Client: My target is a DUF3846 domain-containing protein from Eubacteriales: MKTIKITADNLLSVIDINLNDYREVQKALDCDFFESVKTEKMFRYFGEPMMIFVDESGLIKGLPVNAVGSVLYGTPEHGYPICGDIIFAVPVREYTEAPDDVEKMKAKMLKDFDFLMEVQE

My starting nanobody is: QVQLQESGGGLVQAGGSLRLSCVASGRIDDYYLNVWFRQAPGKERKFVAAILGGFATYAESVKGRFTISRDNAKNTVHLQMNSLKPEDTAVYYCHSPNTDTYESYWGKGTQVTVSS

Co-folded model of the target and the binder:
Amino acid sequence: MKTIKITADNLLSVIDINLNDYREVQKALDCDFFESVKTEKMFRYFGEPMMIFVDESGLIKGLPVNAVGSVLYGTPEHGYPICGDIIFAVPVREYTEAPDDVEKMKAKMLKDFDFLMEVQE
Amino acid sequence: QVQLQESGGGLVQAGGSLRLSCVASGRIDDYYLNVWFRQAPGKERKFVAAILGGFATYAESVKGRFTISRDNAKNTVHLQMNSLKPEDTAVYYCHSPNTDTYESYWGKGTQVTVSS
Repeated sequence: MKTIKITADNLLSVIDINLNDYREVQKALDCDFFESVKTEKMFRYFGEPMMIFVDESGLIKGLPVNAVGSVLYGTPEHGYPICGDIIFAVPVREYTEAPDDVEKMKAKMLKDFDFLMEVQE
Repeated sequence: QVQLQESGGGLVQAGGSLRLSCVASGRIDDYYLNVWFRQAPGKERKFVAAILGGFATYAESVKGRFTISRDNAKNTVHLQMNSLKPEDTAVYYCHSPNTDTYESYWGKGTQVTVSS
């Protein structure tokens, strides 16, 4: 299944990953443990349920702040940044799905963050 | 409508320091993403630094040398540039997207020239 990854240095890529295989997510984030983060601000931005997978210990490890992730999370409201790379996923009951239209999502994000992000690959 | 004005650019010797400022005509608070870019002649714009809610991030090429900060009382974003190198020569732009509306504002740029 295909989704969007955004690196902490602002590179957007479309990746092919099994979002229900935690080992694939760990490898894609280069982490031992990851967490899912879902906020009302993310829902408002995408107009649908959306979460990110991110290194659970990214802040403690001193991983770089992810600017796009922190904007979407709402860092000023929550008082904490998103650190490290992020992967988008859709929560559906007990499953995780990919976004329905990755190309539409990519186009929206590149427009809204146009000088911050570059497309990788 | 917010307008941004950069200042503090100039000519400096390698190893020197400059402090850039970006003043907004409207309020820029913790809910704005504040970004510095730079563009050398004939090159693409490159990300330099950003700050949101007191948390900063930097391009790898400037990490440890540049510091971004915000002075809310003066409605101003600063970029402190230390240990300047000739490859830092560029026009520096500030950019301030609103994180709720994604409306964004650009400055006109300030020239930084680092002589060897």

How does it sit?

Consultant: Everything I say about structures and binding comes from computed predictions, not measurements. Numbering runs sequentially along each chain, without an antibody scheme.

The nanobody's Leu33, Leu52, Thr99 and Tyr102 gather around Val71 on a target helix. In CDR1, Tyr31 rests on the target's Pro76 and Glu77. In CDR2, Phe55 lies against target Thr75, Gly79, Tyr80 and Pro81. In CDR3, Asp100 forms a salt bridge with target Lys41. Framework residues Phe47 and Trp106 cover the target's Leu116 and Phe115, respectively.

Client: Would Phe55Trp+Thr57Gly be a gain or a loss for binding?

Consultant: A large predicted loss, with no reliable docked arrangement. Tryptophan may be too bulky for Phe55's place by target Thr75 and Pro81, while glycine removes the side chain that hydrogen-bonds to the target's Val65 backbone. Either could be responsible.

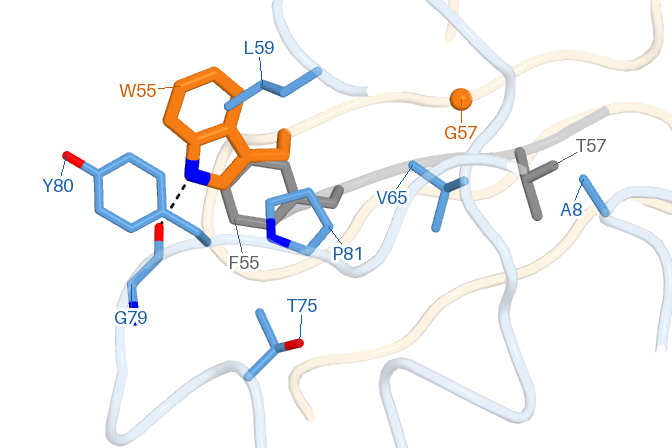
Phe55Trp+Thr57Gly near target Val65, Thr75 and Pro81, with old side chains gray, new ones orange and target residues blue. Throughout, dashed lines are the polar contacts of just the one model drawn; a bond that most other predictions lack is treated as absent in the text.

Client: Tell me whether the Tyr31Phe candidate gains or loses affinity.

Consultant: It loses predicted affinity. Phenylalanine does not hold tyrosine's contacts with target Pro76 and Glu77. The nanobody's Tyr32 moves onto Pro76, but Leu52, Phe55 and Thr57 each lose some packing, so removing the hydroxyl seems to unsettle CDR2 too.

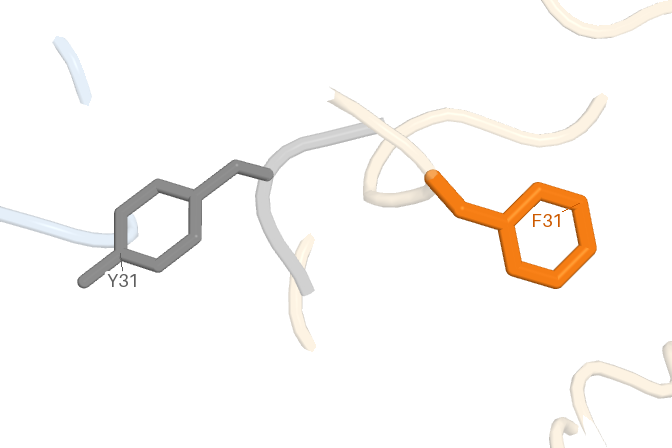
Tyr31Phe, with the old binder laid onto the new pose and no target residue near enough to draw.

Client: Would Gly53Leu+Phe55Ile+Thr99Ile bind more weakly than the best design so far, or more strongly?

Consultant: Much more weakly, the predictions say, and its placement is uncertain. It adds bulk beside target Pro76, removes the ring lying on Pro81 and takes away Thr99's hydroxyl beside target Lys41. I cannot separate those effects.

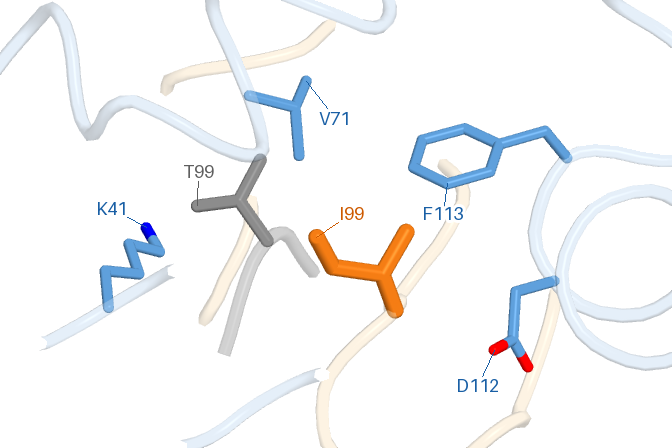
Thr99Ile near target Lys41, Val71, Asp112 and Phe113, with the variant laid onto the earlier pose.

Client: Is Tyr31Phe+Leu52Phe+Thr57Gly a gain or a loss?

Consultant: A large computed loss, without a credible complex. Tyr31Phe is already unfavorable alone. In addition, a rigid ring may not fit Leu52's space among target Ser70, Val71 and Pro76, and glycine again removes the hydroxyl that bonds to Val65.

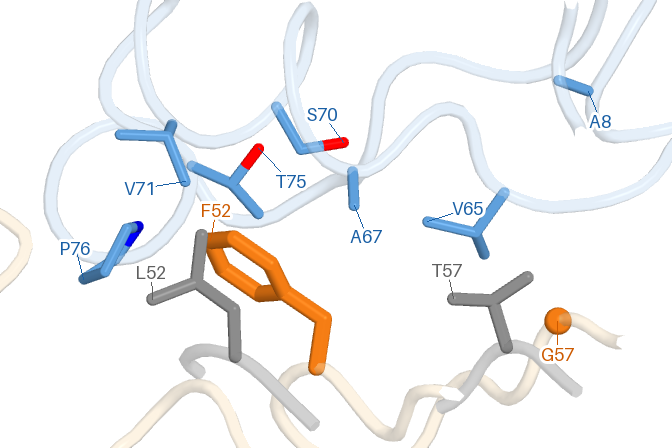
Leu52Phe+Thr57Gly near target Val65, Ser70, Val71 and Pro76.

Client: Does Asp100Trp gain or lose affinity?

Consultant: It is predicted to lose a great deal, and no dependable pose emerges. Aspartate pairs with the target's Lys41, despite sitting near the like-charged Glu77. A bulky, mostly nonpolar ring probably suits this charged spot poorly.

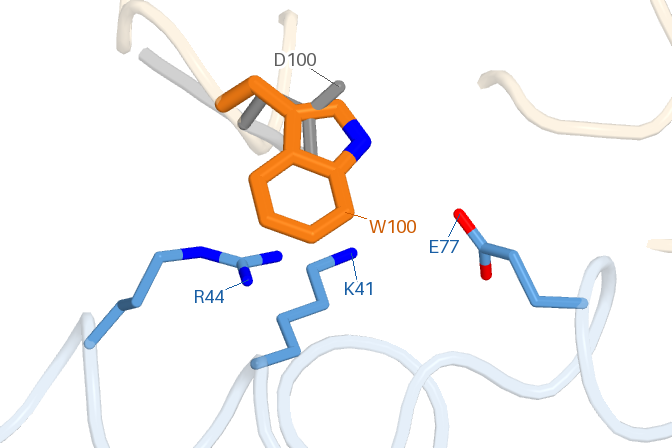
Asp100Trp near target Lys41, Arg44 and Glu77.

Client: Would Asp30Leu bind more weakly or more strongly?

Consultant: More weakly, in the model. Aspartate only grazes target Pro76, and leucine finds no lasting partner. The effect looks indirect: the nanobody's Tyr31 leaves Pro76 and Glu77, Tyr32 settles on Pro76, and Leu52 loses target Val71.

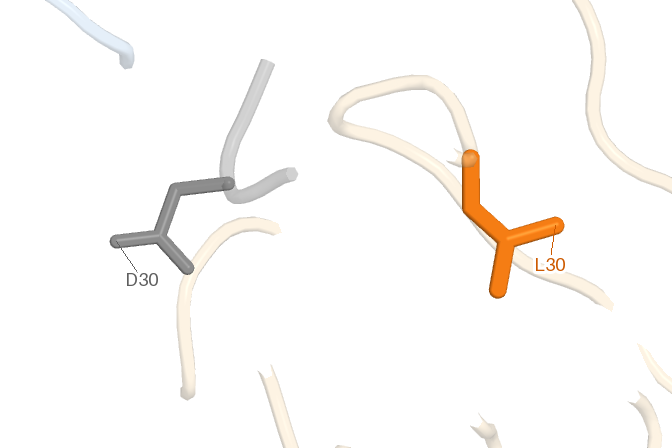
Asp30Leu, with the old binder laid onto the new pose and no target residue within drawing range.

Client: Would Tyr31Asn+Gly53Val be a gain or a loss?

Consultant: A predicted gain, making this the best design so far. Asparagine only brushes target Pro76 and Glu77, but valine packs against Thr75 and Pro76, which glycine hardly reaches. That small hydrophobic addition may be what helps, although neither mutation is tested alone. Tyrosine is evidently dispensable in this combination.

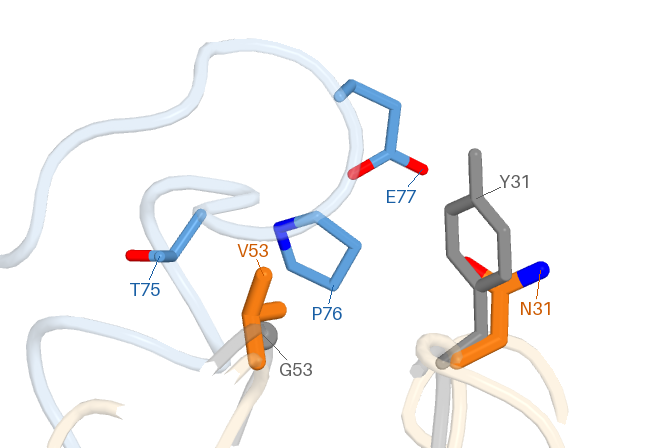
Tyr31Asn+Gly53Val near target Thr75, Pro76 and Glu77.

Client: On that design, tell me whether Gly54Asp+Asp100Asn+Thr101Ser gains or loses affinity.

Consultant: It gains predicted affinity, and all three mutations carry forward. Asn100 trades the salt bridge to target Lys41 for a hydrogen bond, and carries no negative charge near Glu77. Relieving that repulsion may help, but the credit is uncertain. Nanobody positions 54 and 101 have no steady contact before or after. Val53 also loses target Thr75, and Thr99 its original hydrogen bond to Lys41.

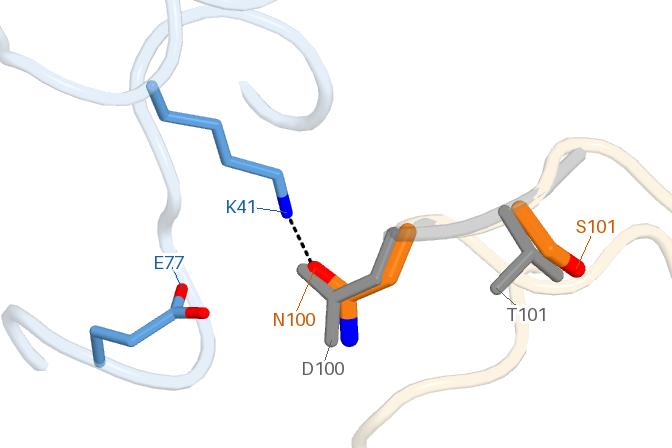
Asp100Asn+Thr101Ser near target Lys41 and Glu77.

Client: Would Val35Phe+Leu52Tyr+Phe55Tyr bind more weakly than the best design so far, or more strongly?

Consultant: Much more weakly, by prediction. Nanobody position 35 swaps target Leu116 for Ala67. Tyr52 hydrogen-bonds to the target's Gly79 backbone but abandons Ser70 and Val71. Tyr55 keeps Pro81 and reaches Leu59, losing Val65, Thr75 and Gly79. The nanobody's Arg45 also lets go of target Asp114. The new contacts apparently cannot replace the old fit.

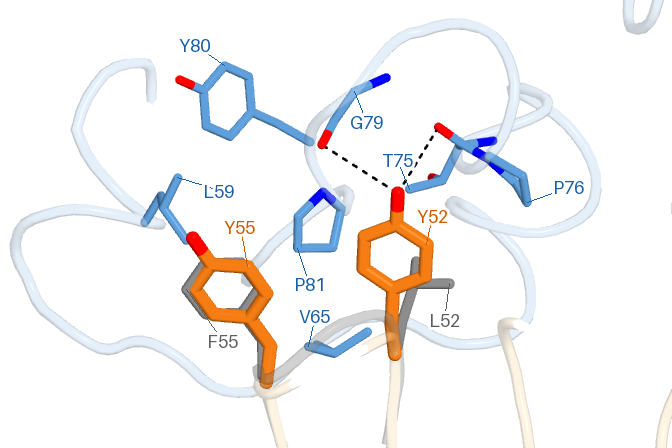
Leu52Tyr+Phe55Tyr near target Leu59, Pro76, Gly79 and Pro81, with the old binder laid onto the new pose.

Client: Is Leu52Met+His95Tyr+Thr99Leu a gain or a loss?

Consultant: A large modelled loss, with no trustworthy binding mode. Leu52 and Thr99 both touch target Val71, and His95 rests on target Phe115. Longer replacements could crowd those sites, but no single mutation can be blamed.

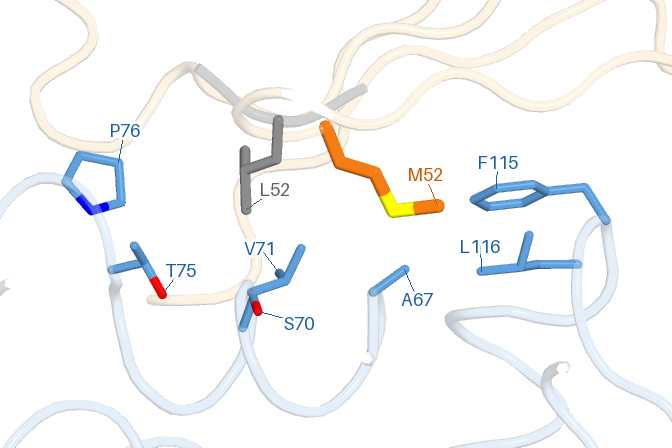
Leu52Met near target Ser70, Val71, Thr75 and Pro76.

Client: Does Leu33Tyr+Tyr102Gln gain or lose affinity?

Consultant: Predicted affinity drops sharply, and the docking becomes unreliable. Both original side chains touch target Val71, and Tyr102 also meets Tyr45, Asp112 and Phe113. Enlarging the leucine while swapping the tyrosine for an amide plausibly spoils this largely hydrophobic cluster.

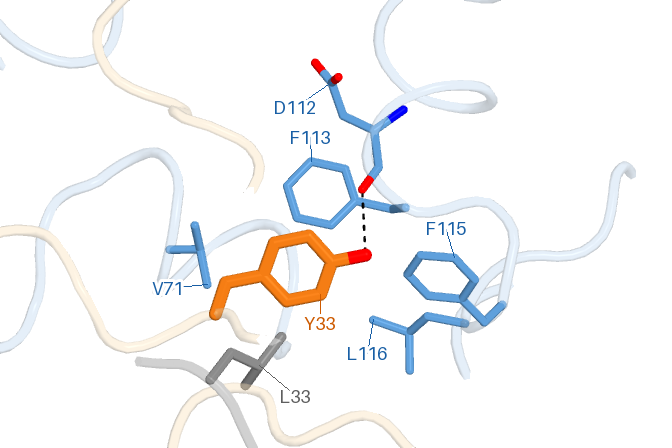
Leu33Tyr near target Val71, Phe113, Phe115 and Leu116.

Client: Would Asn31Ser+Val35Asn bind more weakly or more strongly?

Consultant: I expect far weaker binding, and the model finds no convincing pose. Asn31 hardly touches the target, whereas Val35 rests on target Leu116. A polar amide at that greasy spot is the likelier cause, though it is not isolated.

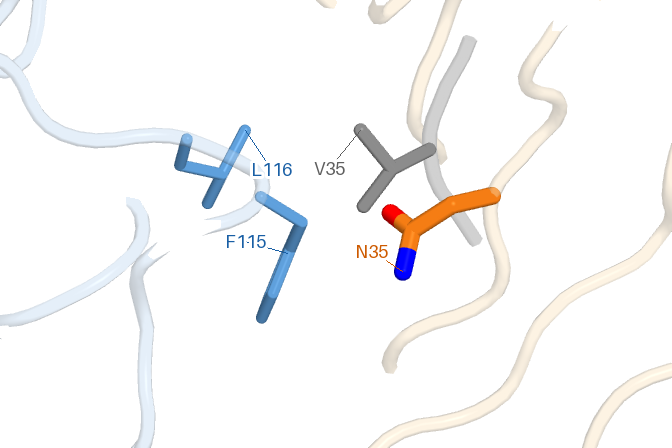
Val35Asn near target Phe115 and Leu116.

Client: Would Tyr102Ser be a gain or a loss?

Consultant: A large predicted loss, leaving the complex poorly defined. Serine keeps a hydroxyl but is too short to span the target's Tyr45, Val71 and Phe113. Since this is the only mutation, it suggests that the ring's packing matters.

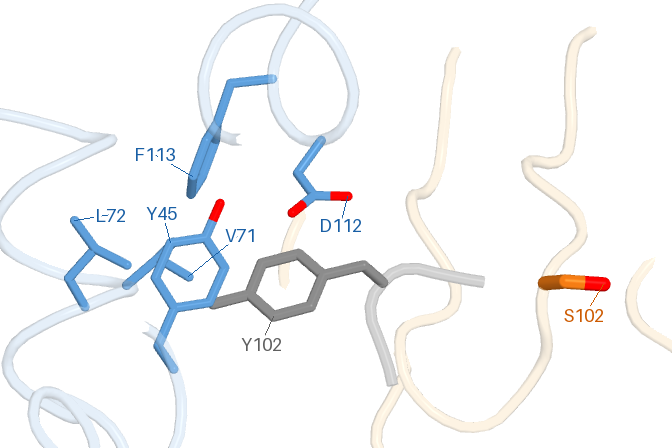
Tyr102Ser near target Tyr45, Val71 and Phe113, with the variant laid onto the earlier pose.

Client: Tell me whether Leu52Ile+Thr57Ser+Thr99Phe gains or loses affinity.

Consultant: It loses heavily in the predictions. Ile52 keeps leucine's partners, but Ser57 loses the hydrogen bond and close packing with target Val65. Phe99 keeps target Val71 and reaches Phe113, while losing Thr99's backbone hydrogen bond to Lys41. The nanobody's Tyr102 comes off Val71, perhaps displaced by the new ring, and Arg45 loosens its hold on target Asp114.

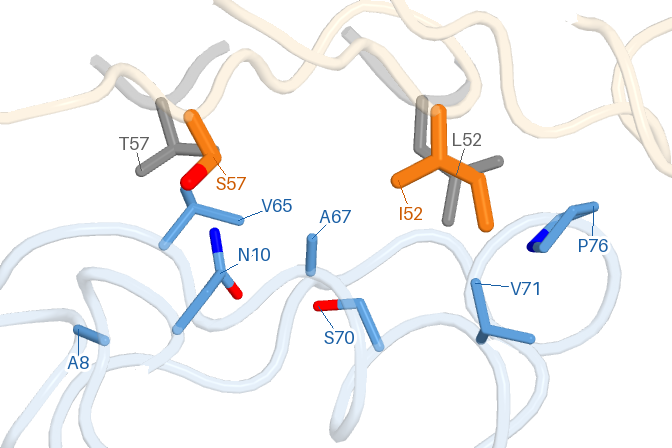
Leu52Ile+Thr57Ser near target Val65, Ser70, Val71 and Pro76.

Client: Would Tyr102Asp bind more weakly or more strongly?

Consultant: Far more weakly, as computed. Aspartate holds none of tyrosine's contacts, the nanobody shifts, and its Leu33 leaves target Val71. A short, charged side chain seems ill suited to a hydrophobic patch bordered by the target's own Asp112.

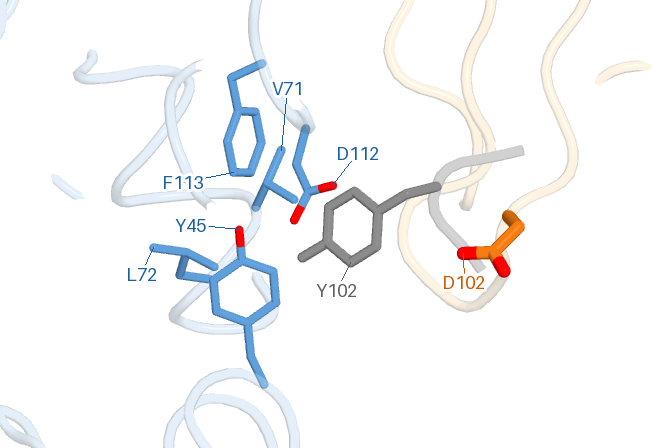
Tyr102Asp near target Tyr45, Val71, Asp112 and Phe113.

Client: Would Pro97Lys be a gain or a loss?

Consultant: A predicted gain, and it is kept. Proline in this CDR3 position has no steady contact. Lysine forms a salt bridge with target Asp114, hydrogen-bonds to the Asp112 backbone and packs on Phe113. Its long chain and positive tip seem to suit that acidic, aromatic stretch, outweighing the loss of Val35's packing on target Leu116 and of Arg45's hydrogen bond and packing with Asp114.

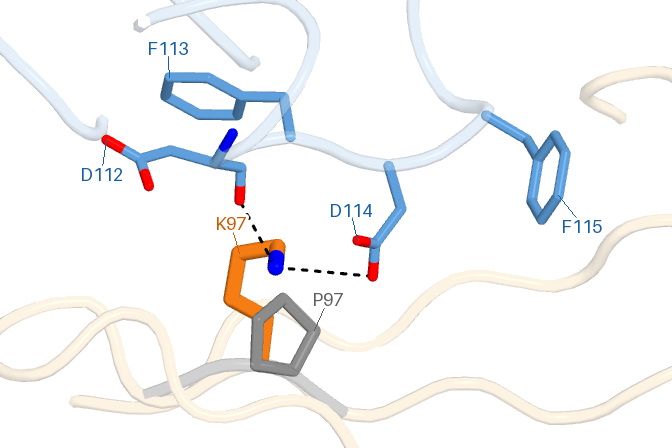
Pro97Lys near target Asp112, Phe113, Asp114 and Phe115.

Client: Which design is best overall?

Consultant: The one carrying Tyr31Asn+Gly53Val+Gly54Asp+Pro97Lys+Asp100Asn+Thr101Ser. It is predicted to bind far better than the start, with a confidently modelled interface.

Its sequence is: QVQLQESGGGLVQAGGSLRLSCVASGRIDDNYLNVWFRQAPGKERKFVAAILVDFATYAESVKGRFTISRDNAKNTVHLQMNSLKPEDTAVYYCHSKNTNSYESYWGKGTQVTVSS

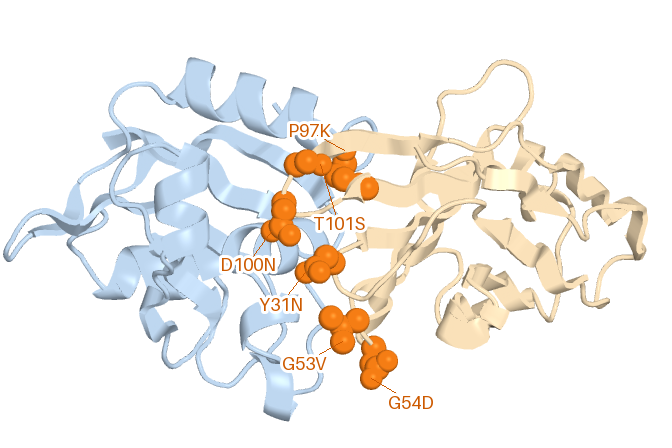
The final complex, with the target pale blue, the binder pale orange and side chains differing from the start as orange spheres.

Client: What does this target want from a binder?

Consultant: The predictions favor close hydrophobic packing around the target's Val71, from the nanobody's Leu33, Leu52, Thr99 and especially Tyr102, whose ring also reaches target Tyr45 and Phe113. In CDR2, they favor keeping Phe55 against target Pro81 and Thr57 bonded to the Val65 backbone, with a compact valine at 53 against Pro76. Framework residues Phe37, Phe47 and Trp106 cover the target's Phe115 and Leu116.

Around that core, they favor matched polar groups: lysine at 97 for target Asp114, which His95 and Ser104 also hydrogen-bond, and a small polar residue such as asparagine at 100 for target Lys41.

They argue against short polar replacements for Tyr102, tryptophan at 100, leucine at 30 and phenylalanine at 31. Every candidate altering nanobody position 33, 35, 52, 55, 57 or 99 also fares much worse, but those mutations always come in combinations, so the case for preserving each one is less certain.